# Designing a minibinder for a Flavobacteriaceae response regulator

The target is a response regulator receiver domain-containing protein from Flavobacteriaceae.

Target sequence: MLKSICIVDDSSIFLFTAEKMISFLNLAEEVITFKNGEEALTYFKNLKNNEQQFPDLTLLDINMPKMNGWEFLEALKELSIKALNIYIVSSSVDPTDIEKSNMYDVLNGYLYKPLSPEILREVIENCN

Starting binder: MSDAFEQVKKLLKDILKEFLENEDELEEIAEDLKKNPDEQFQYLKPFIKVLLEKMDGIEEDESNKEIKRKLRQVLEVLDEQ

Predicted starting complex, target first:
């Protein structure tokens, strides 16, 4: 069981269903959600500035308004935030997106929507 | 707007009252379903299956029998999409 999972996605249905599956399966103590990269980045900046722990796992959408997932990853890189468990979670099968994800050392993988309970368990178990 | 969309919305409204803190959350979900129904429906499917598995593990009564029936109806509608 992880202490915290952060989910960044502009779909209310995705956020709700993922959060509830994590809760029903007892996979984390806390789930924190954001509807865009800008709000998520503000949260990560506050954690860094207050020397607080980052989420144990972050599930990051690519296509979001205001700040997309790539822009969010660039911002984390500029802040020198390392030692994170981040997975892209996307419906995109574009090889360009998969290739681009390989350019980010902070990423642990690329997952396709929808997320099954089996995939959630596997990703969470790999965090330790 | 398809009849399948309205069926799913109505069934989920009855089921999700227990899980939603207020009607504002339900309206946000309904608006997402309107915008991109095919994409959003695929997110519901694994969640409904987890719910059914959890409910199969609890003692059966008339209330949870009806909820399980409605959840199976939602899956049937989603499978037709």
């Amino acid at each position: 069981m992880l202490k915290s999972i952060c989910i960044v996605d502009d779909s209310s249905i995705f956020l709700f269903t993922a959060e509830k599956m994590i809760s029903f399966l007892n996979l984390a103590e806390e789930v924190i959600t954001f509807k865009n990269g800008e709000e998520a980045l503000t949260y990560f900046k506050n954690l860094k500035n207050n020397e607080q722990q980052f989420p144990d796992l972050t599930l990051l959408d690519i296509n979001m308004p205001k700040m997309n997932g790539w822009e969010f990853l660039e911002a984390l890189k500029e802040l020198s935030i390392k030692a994170l468990n981040i997975y892209i979670v996307s419906s995109s099968v574009d090889p360009t997106d998969i290739e681009k994800s390989n350019m980010y050392d902070v990423l642990n993988g690329y997952l396709y929507k929808p997320l099954s309970p089996e995939i959630l368990r596997e990703v969470i178990e790999n965090c330790n | 707007m398809s009849d399948a969309f309205e069926q799913v919305k109505k069934l989920l409204k009855d089921i999700l009252k227990e899980f939603l803190e207020n009607e504002d959350e339900l309206e946000e979900i309904a608006e997402d379903l309107k915008k991109n129904p095919d994409e959003q429906f695929q997110y519901l499917k694994p969640f409904i299956k987890v719910l059914l598995e959890k409910m199969d593990g609890i003692e059966e009564d008339e209330s949870n029998k009806e909820i399980k029936r409605k959840l199976r109806q939602v899956l049937e509608v989603l499978d037709e999409q």

All structures and binding effects described here come from computation rather than measurement.

## Binder helix 3 and its neighbours

Problem: The starting binder is the first baseline. What do P46S and V50Y in helix 3 do?

Solution: Predicted affinity decreases sharply. Binder P46 originally touches target M21, while V50 sits among target M21, F24, L25 and P117. Tyrosine may be too bulky there, but the variant has no reliable bound model and neither swap is tested alone.

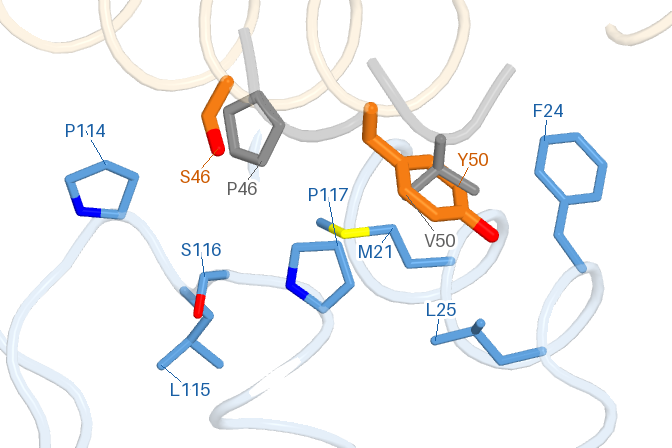
P46S and V50Y near target M21, F24, L25 and P117, with old side chains gray, new ones orange and target residues blue. Throughout, dashed lines are the polar contacts of just the one model drawn; the text goes by what most predictions agree on, which may be fewer bonds.

Problem: How does Q42Y in helix 3 fare?

Solution: It decreases predicted affinity. Binder Q42 only grazes target P114, and the variant cannot be placed with confidence, so the contacts offer no explanation.

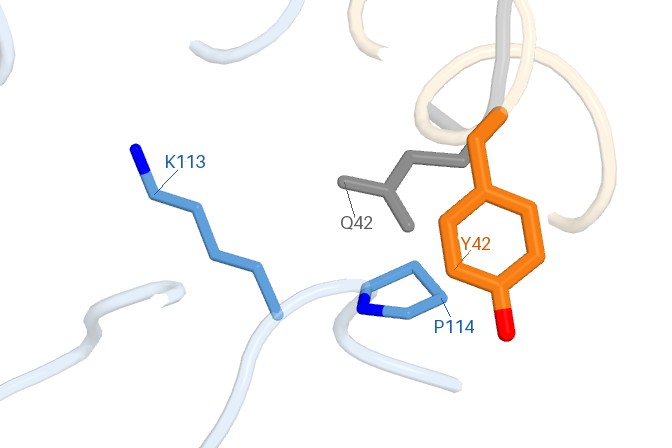
Q42Y beside target K113 and P114.

Problem: What about the neighbouring swap, Y43W?

Solution: Predicted affinity decreases. Binder Y43 nestles against target I13, F14, K113 and P114. Tryptophan's larger ring may not fit, though the variant's bound arrangement is uncertain.

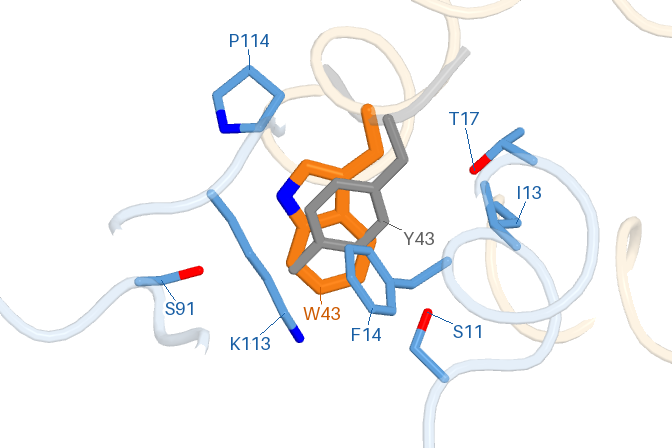
Y43W among target I13, F14, K113 and P114.

Problem: What follows from K9I and L16I in helix 1?

Solution: Predicted affinity is about unchanged, so the baseline stays. Binder position 9 has no lasting target contact, and either hydrophobic isomer at 16 touches target F16. Binder D32 loses its hydrogen bond to the target I13 backbone.

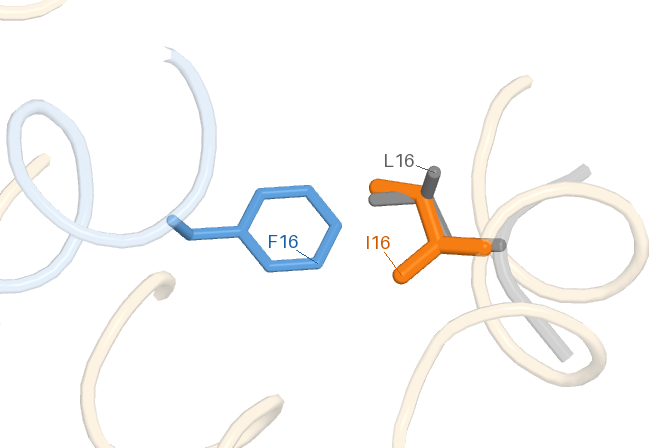
L16I beside target F16.

Problem: What does Q40A in helix 3 do?

Solution: Predicted affinity increases, making this variant the baseline. Alanine keeps glutamine's contact with target I13 but gives up its hydrogen bond to target S11, and binder L33 loses touch with I13. These losses do not explain the gain. Perhaps immobilizing and dehydrating glutamine costs more than its bond repays.

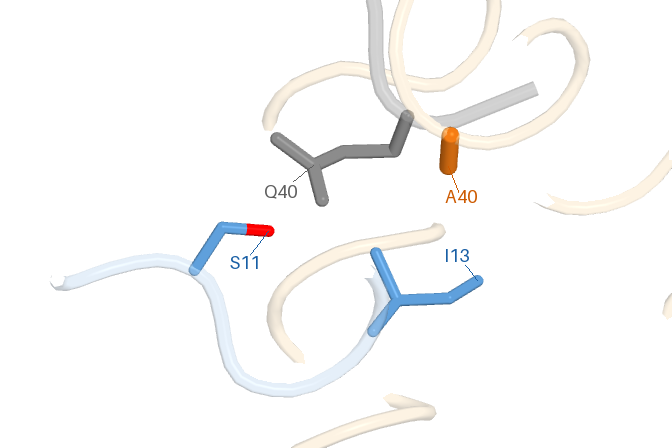
Q40A near target S11 and I13.

## Around target I13 and F16

Problem: How do I29L in helix 2 and E39R in helix 3 compare with the baseline?

Solution: Predicted affinity holds roughly level, and neither is kept. Leucine retains target I13 and F16 and adds S12, while arginine newly brushes target D10 and S11. Other changes may cancel: a hydrogen bond from binder D32 to target S11 appears as one from binder E28 to target S12 disappears.

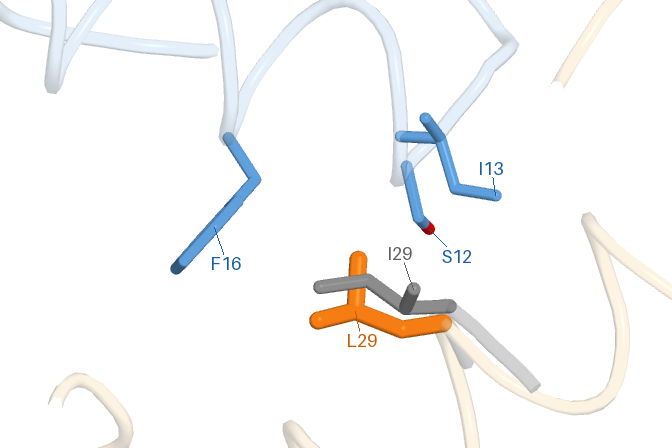
I29L with target S12, I13 and F16.

Problem: What happens with L16F in helix 1 and A40P in helix 3?

Solution: There is a large decrease in predicted affinity. In the baseline, binder L16 meets target F16 and binder A40 meets target I13, but the variant yields no dependable complex. Proline could disturb the helix, or phenylalanine could crowd its neighbours.

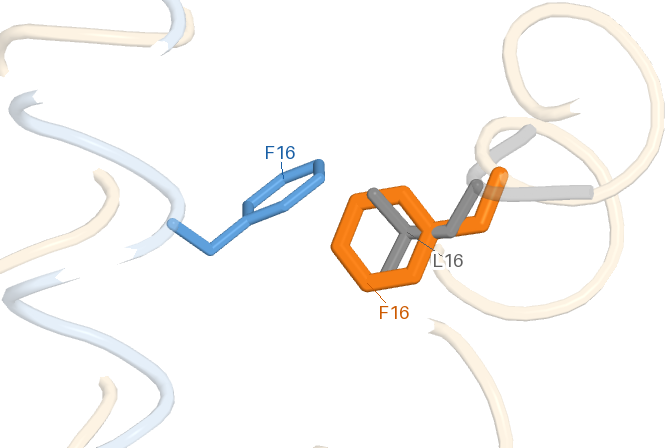
Binder L16F beside target F16.

Problem: And L44R with F47I, both in helix 3?

Solution: Predicted affinity decreases steeply. Binder L44 normally rests on target I13, and F47 spans target F16, T17, K20, M21 and F24. The new geometry is unresolved, but adding charge and removing a broad ring could each spoil this largely hydrophobic patch.

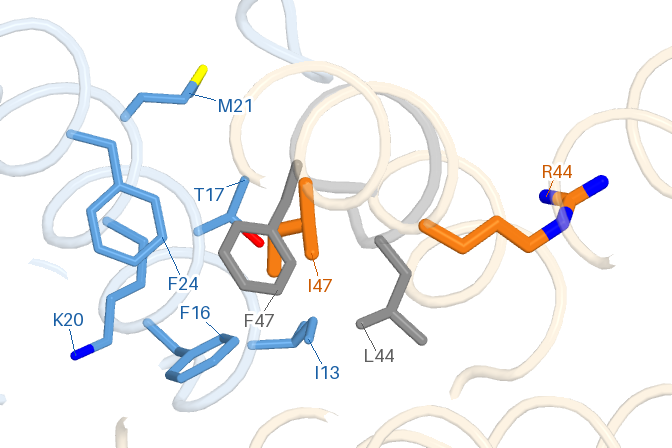
L44R and F47I facing target I13, F16, T17, K20, M21 and F24.

Problem: What if A40P is paired with L20F, in the loop after helix 1?

Solution: The pair greatly decreases predicted affinity. Binder positions 20 and 40 still touch target F16 and I13 respectively, but binder D32 loses its packing and backbone hydrogen bond with I13. Both A40P variants fare badly, casting suspicion on proline without isolating it.

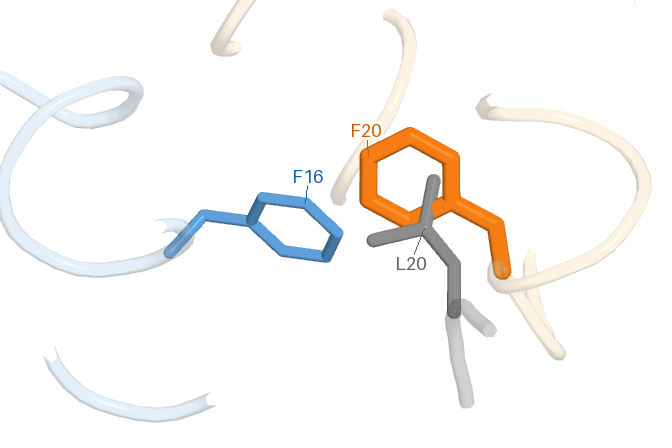
L20F beside target F16.

## Around target K20 and F24

Problem: What comes of Q42W and K54W in helix 3?

Solution: Predicted affinity decreases. Binder W42 meets target P114 more fully than glutamine does. W54 still touches target F24 but lacks lysine's hydrogen bond to its backbone. The added bulk may be awkward at either site.

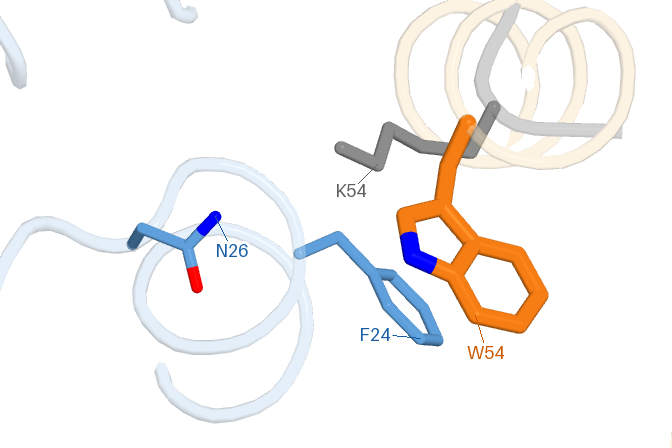
K54W near target F24 and N26.

Problem: How about F19Y in helix 1 with K54H in helix 3?

Solution: Together they increase predicted affinity and enter the baseline. Binder Y19 keeps the contact with target F24 and the backbone hydrogen bond with K20, and adds packing against target F16 and K20. Binder H54 stays against F24 without lysine's hydrogen bond, so that bond seems dispensable. Tyrosine's wider contact may help, though either swap could be responsible.

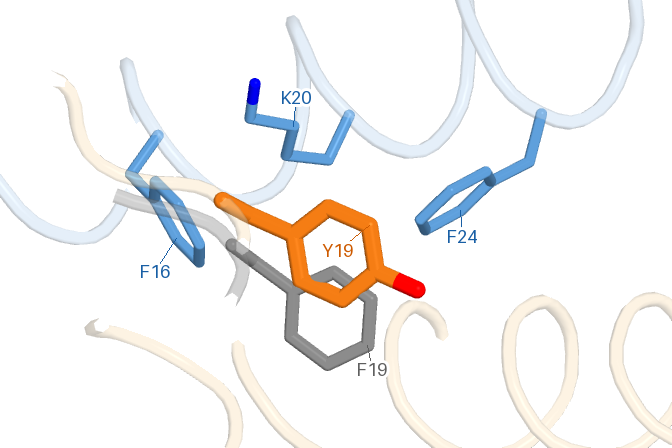
F19Y with target F16, K20 and F24.

Problem: What do Y19E in helix 1 and L44T in helix 3 bring?

Solution: Predicted affinity decreases sharply. Binder E19 forms a salt bridge with target K20 but surrenders the ring's packing against F16, K20 and F24. Binder T44 only skims target I13 and T17, whereas leucine rests against I13. An ion pair apparently cannot replace that hydrophobic contact.

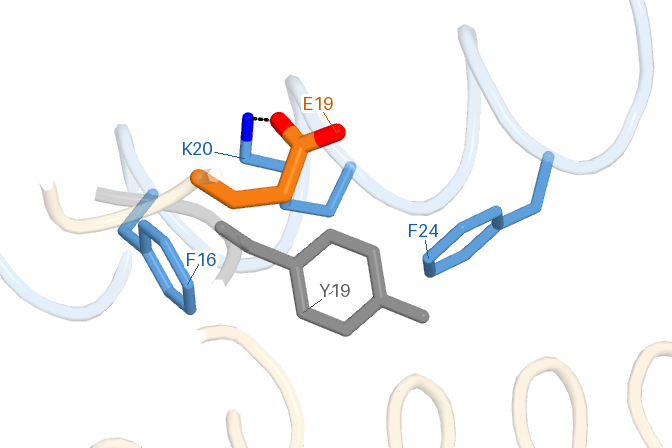
Y19E with target F16, K20 and F24.

## From target S11 to F16, and the surrounding rim

Problem: What is the effect of L20V in the loop and D32E in helix 2?

Solution: Predicted affinity increases, and both are carried forward. Binder V20 still touches target F16. E32 preserves aspartate's hydrogen bonds to the target S12 and I13 backbone, adds one to S11, and lies against all three. Its longer reach plausibly helps, although the swaps are not separated. Binder E21 also comes close to the like-charged target E19.

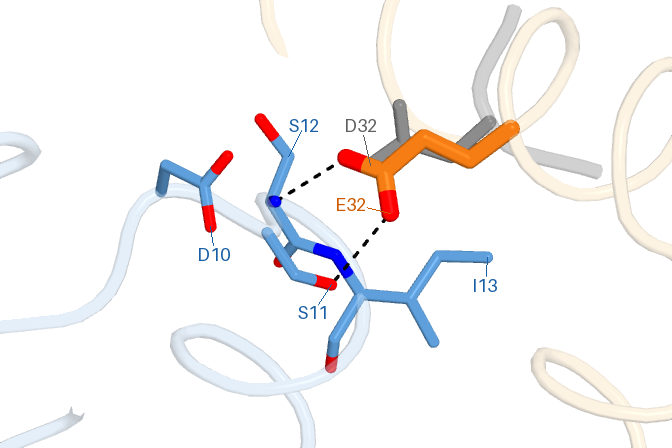
D32E beside target D10, S11, S12 and I13.

Problem: How do E28L in helix 2 and H54I in helix 3 fare?

Solution: A large decrease in predicted affinity follows. Binder L28 touches target S12 but cannot make glutamate's hydrogen bond to it or its salt bridge to target K35. I54 remains against target F24, while binder Y19 loses its contact with target F16 and its bond with K20. The lost polar links are a plausible cause.

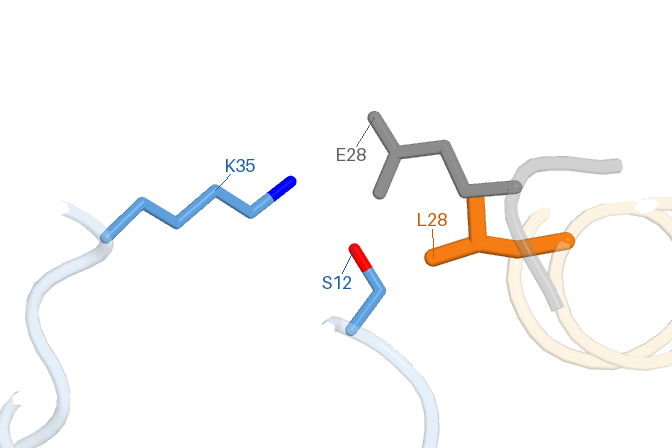
E28L near target S12 and K35.

Problem: What about E21K in the loop with Y43N in helix 3?

Solution: Predicted affinity hardly moves, and the baseline stands. Binder K21 turns the like-charge encounter with target E19 into a salt bridge, while N43 only grazes the target I13, F14, K113 and P114 that tyrosine covers. A gain may be offsetting a loss.

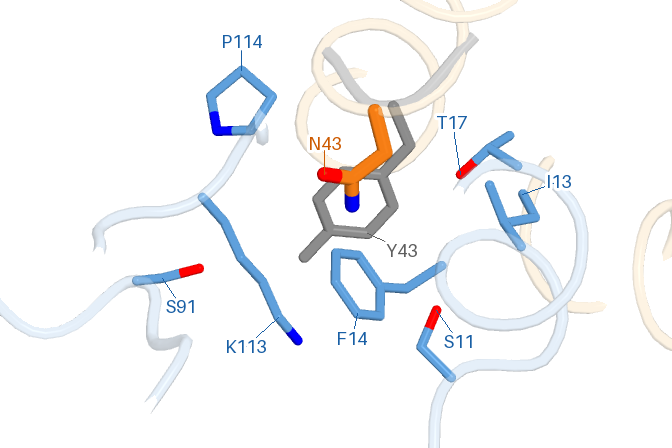
Y43N among target I13, F14, K113 and P114.

Problem: What do L11I and L16I in helix 1 do?

Solution: They increase predicted affinity and join the baseline. Binder position 11 has no persistent target contact, and 16 still meets target F16. Elsewhere, binder L44 gains target T17 and binder F47 loses target M21. Subtle repacking is possible, but L16I gives no gain alongside K9I, so the cause remains unclear.

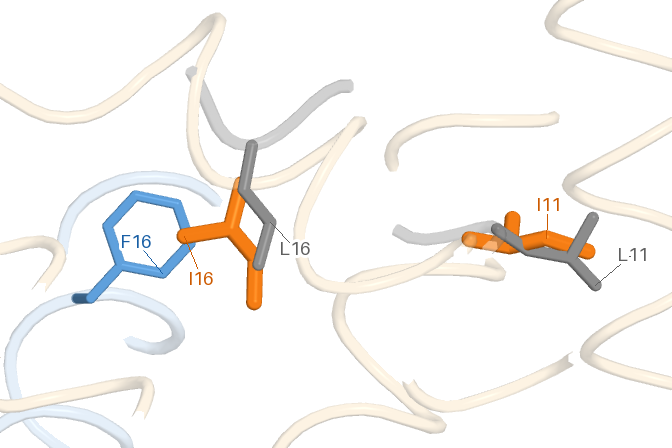
L11I and L16I, shown with target F16.

Problem: What happens when Y43N in helix 3 accompanies K70N in helix 4?

Solution: Predicted affinity decreases, so neither is kept. Binder N43 again only skims tyrosine's patch, and position 70 has no stable target contact. Binder P46 gains a contact with target P114, evidently without making up the difference. This fits the idea that E21K compensates for losing the ring in the earlier variant.

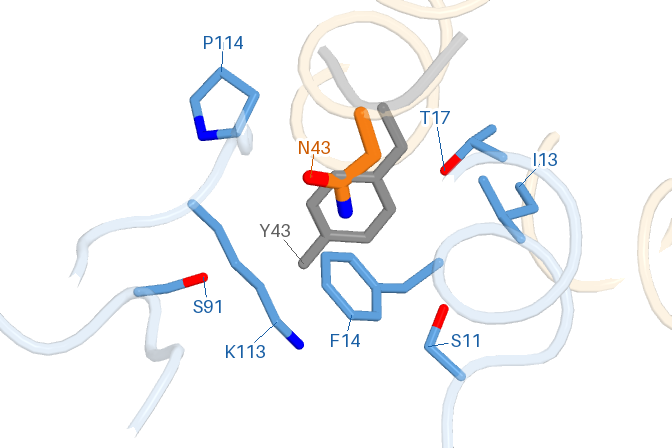
Y43N near target I13, F14, T17, K113 and P114.

## The whole interface

The best design carries L11I, L16I, F19Y, L20V, D32E, Q40A and K54H. Its interface is confidently modelled, with a large increase in predicted affinity over the start.

Final binder: MSDAFEQVKKILKDIIKEYVENEDELEEIAEELKKNPDEAFQYLKPFIKVLLEHMDGIEEDESNKEIKRKLRQVLEVLDEQ

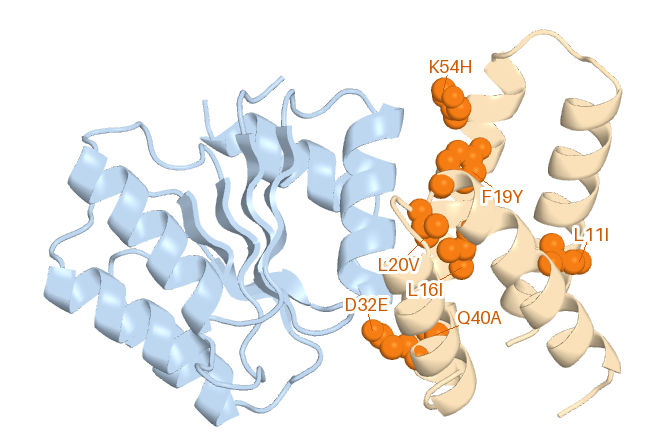
The final complex, with the target pale blue, the binder pale orange and side chains that differ from the start as orange spheres.

The predictions favor hydrophobic cover over target I13, F16, M21 and F24. That means aromatic rings at binder positions 19, 43 and 47, supported by aliphatic side chains at 16, 20, 29, 44, 50 and 51, with P46 and H54 alongside. At the polar rim they favor binder E32 against target S11 and S12, and binder E28 against target S12 and K35, with a small alanine at binder 40.

They disfavor bulky aromatics at binder 42 and tryptophan at 43. Evidence from paired swaps also argues against proline at 40, larger rings at 16, 20, 50 or 54, polar or charged residues at 44, and removing the interface rings or the charge at 28.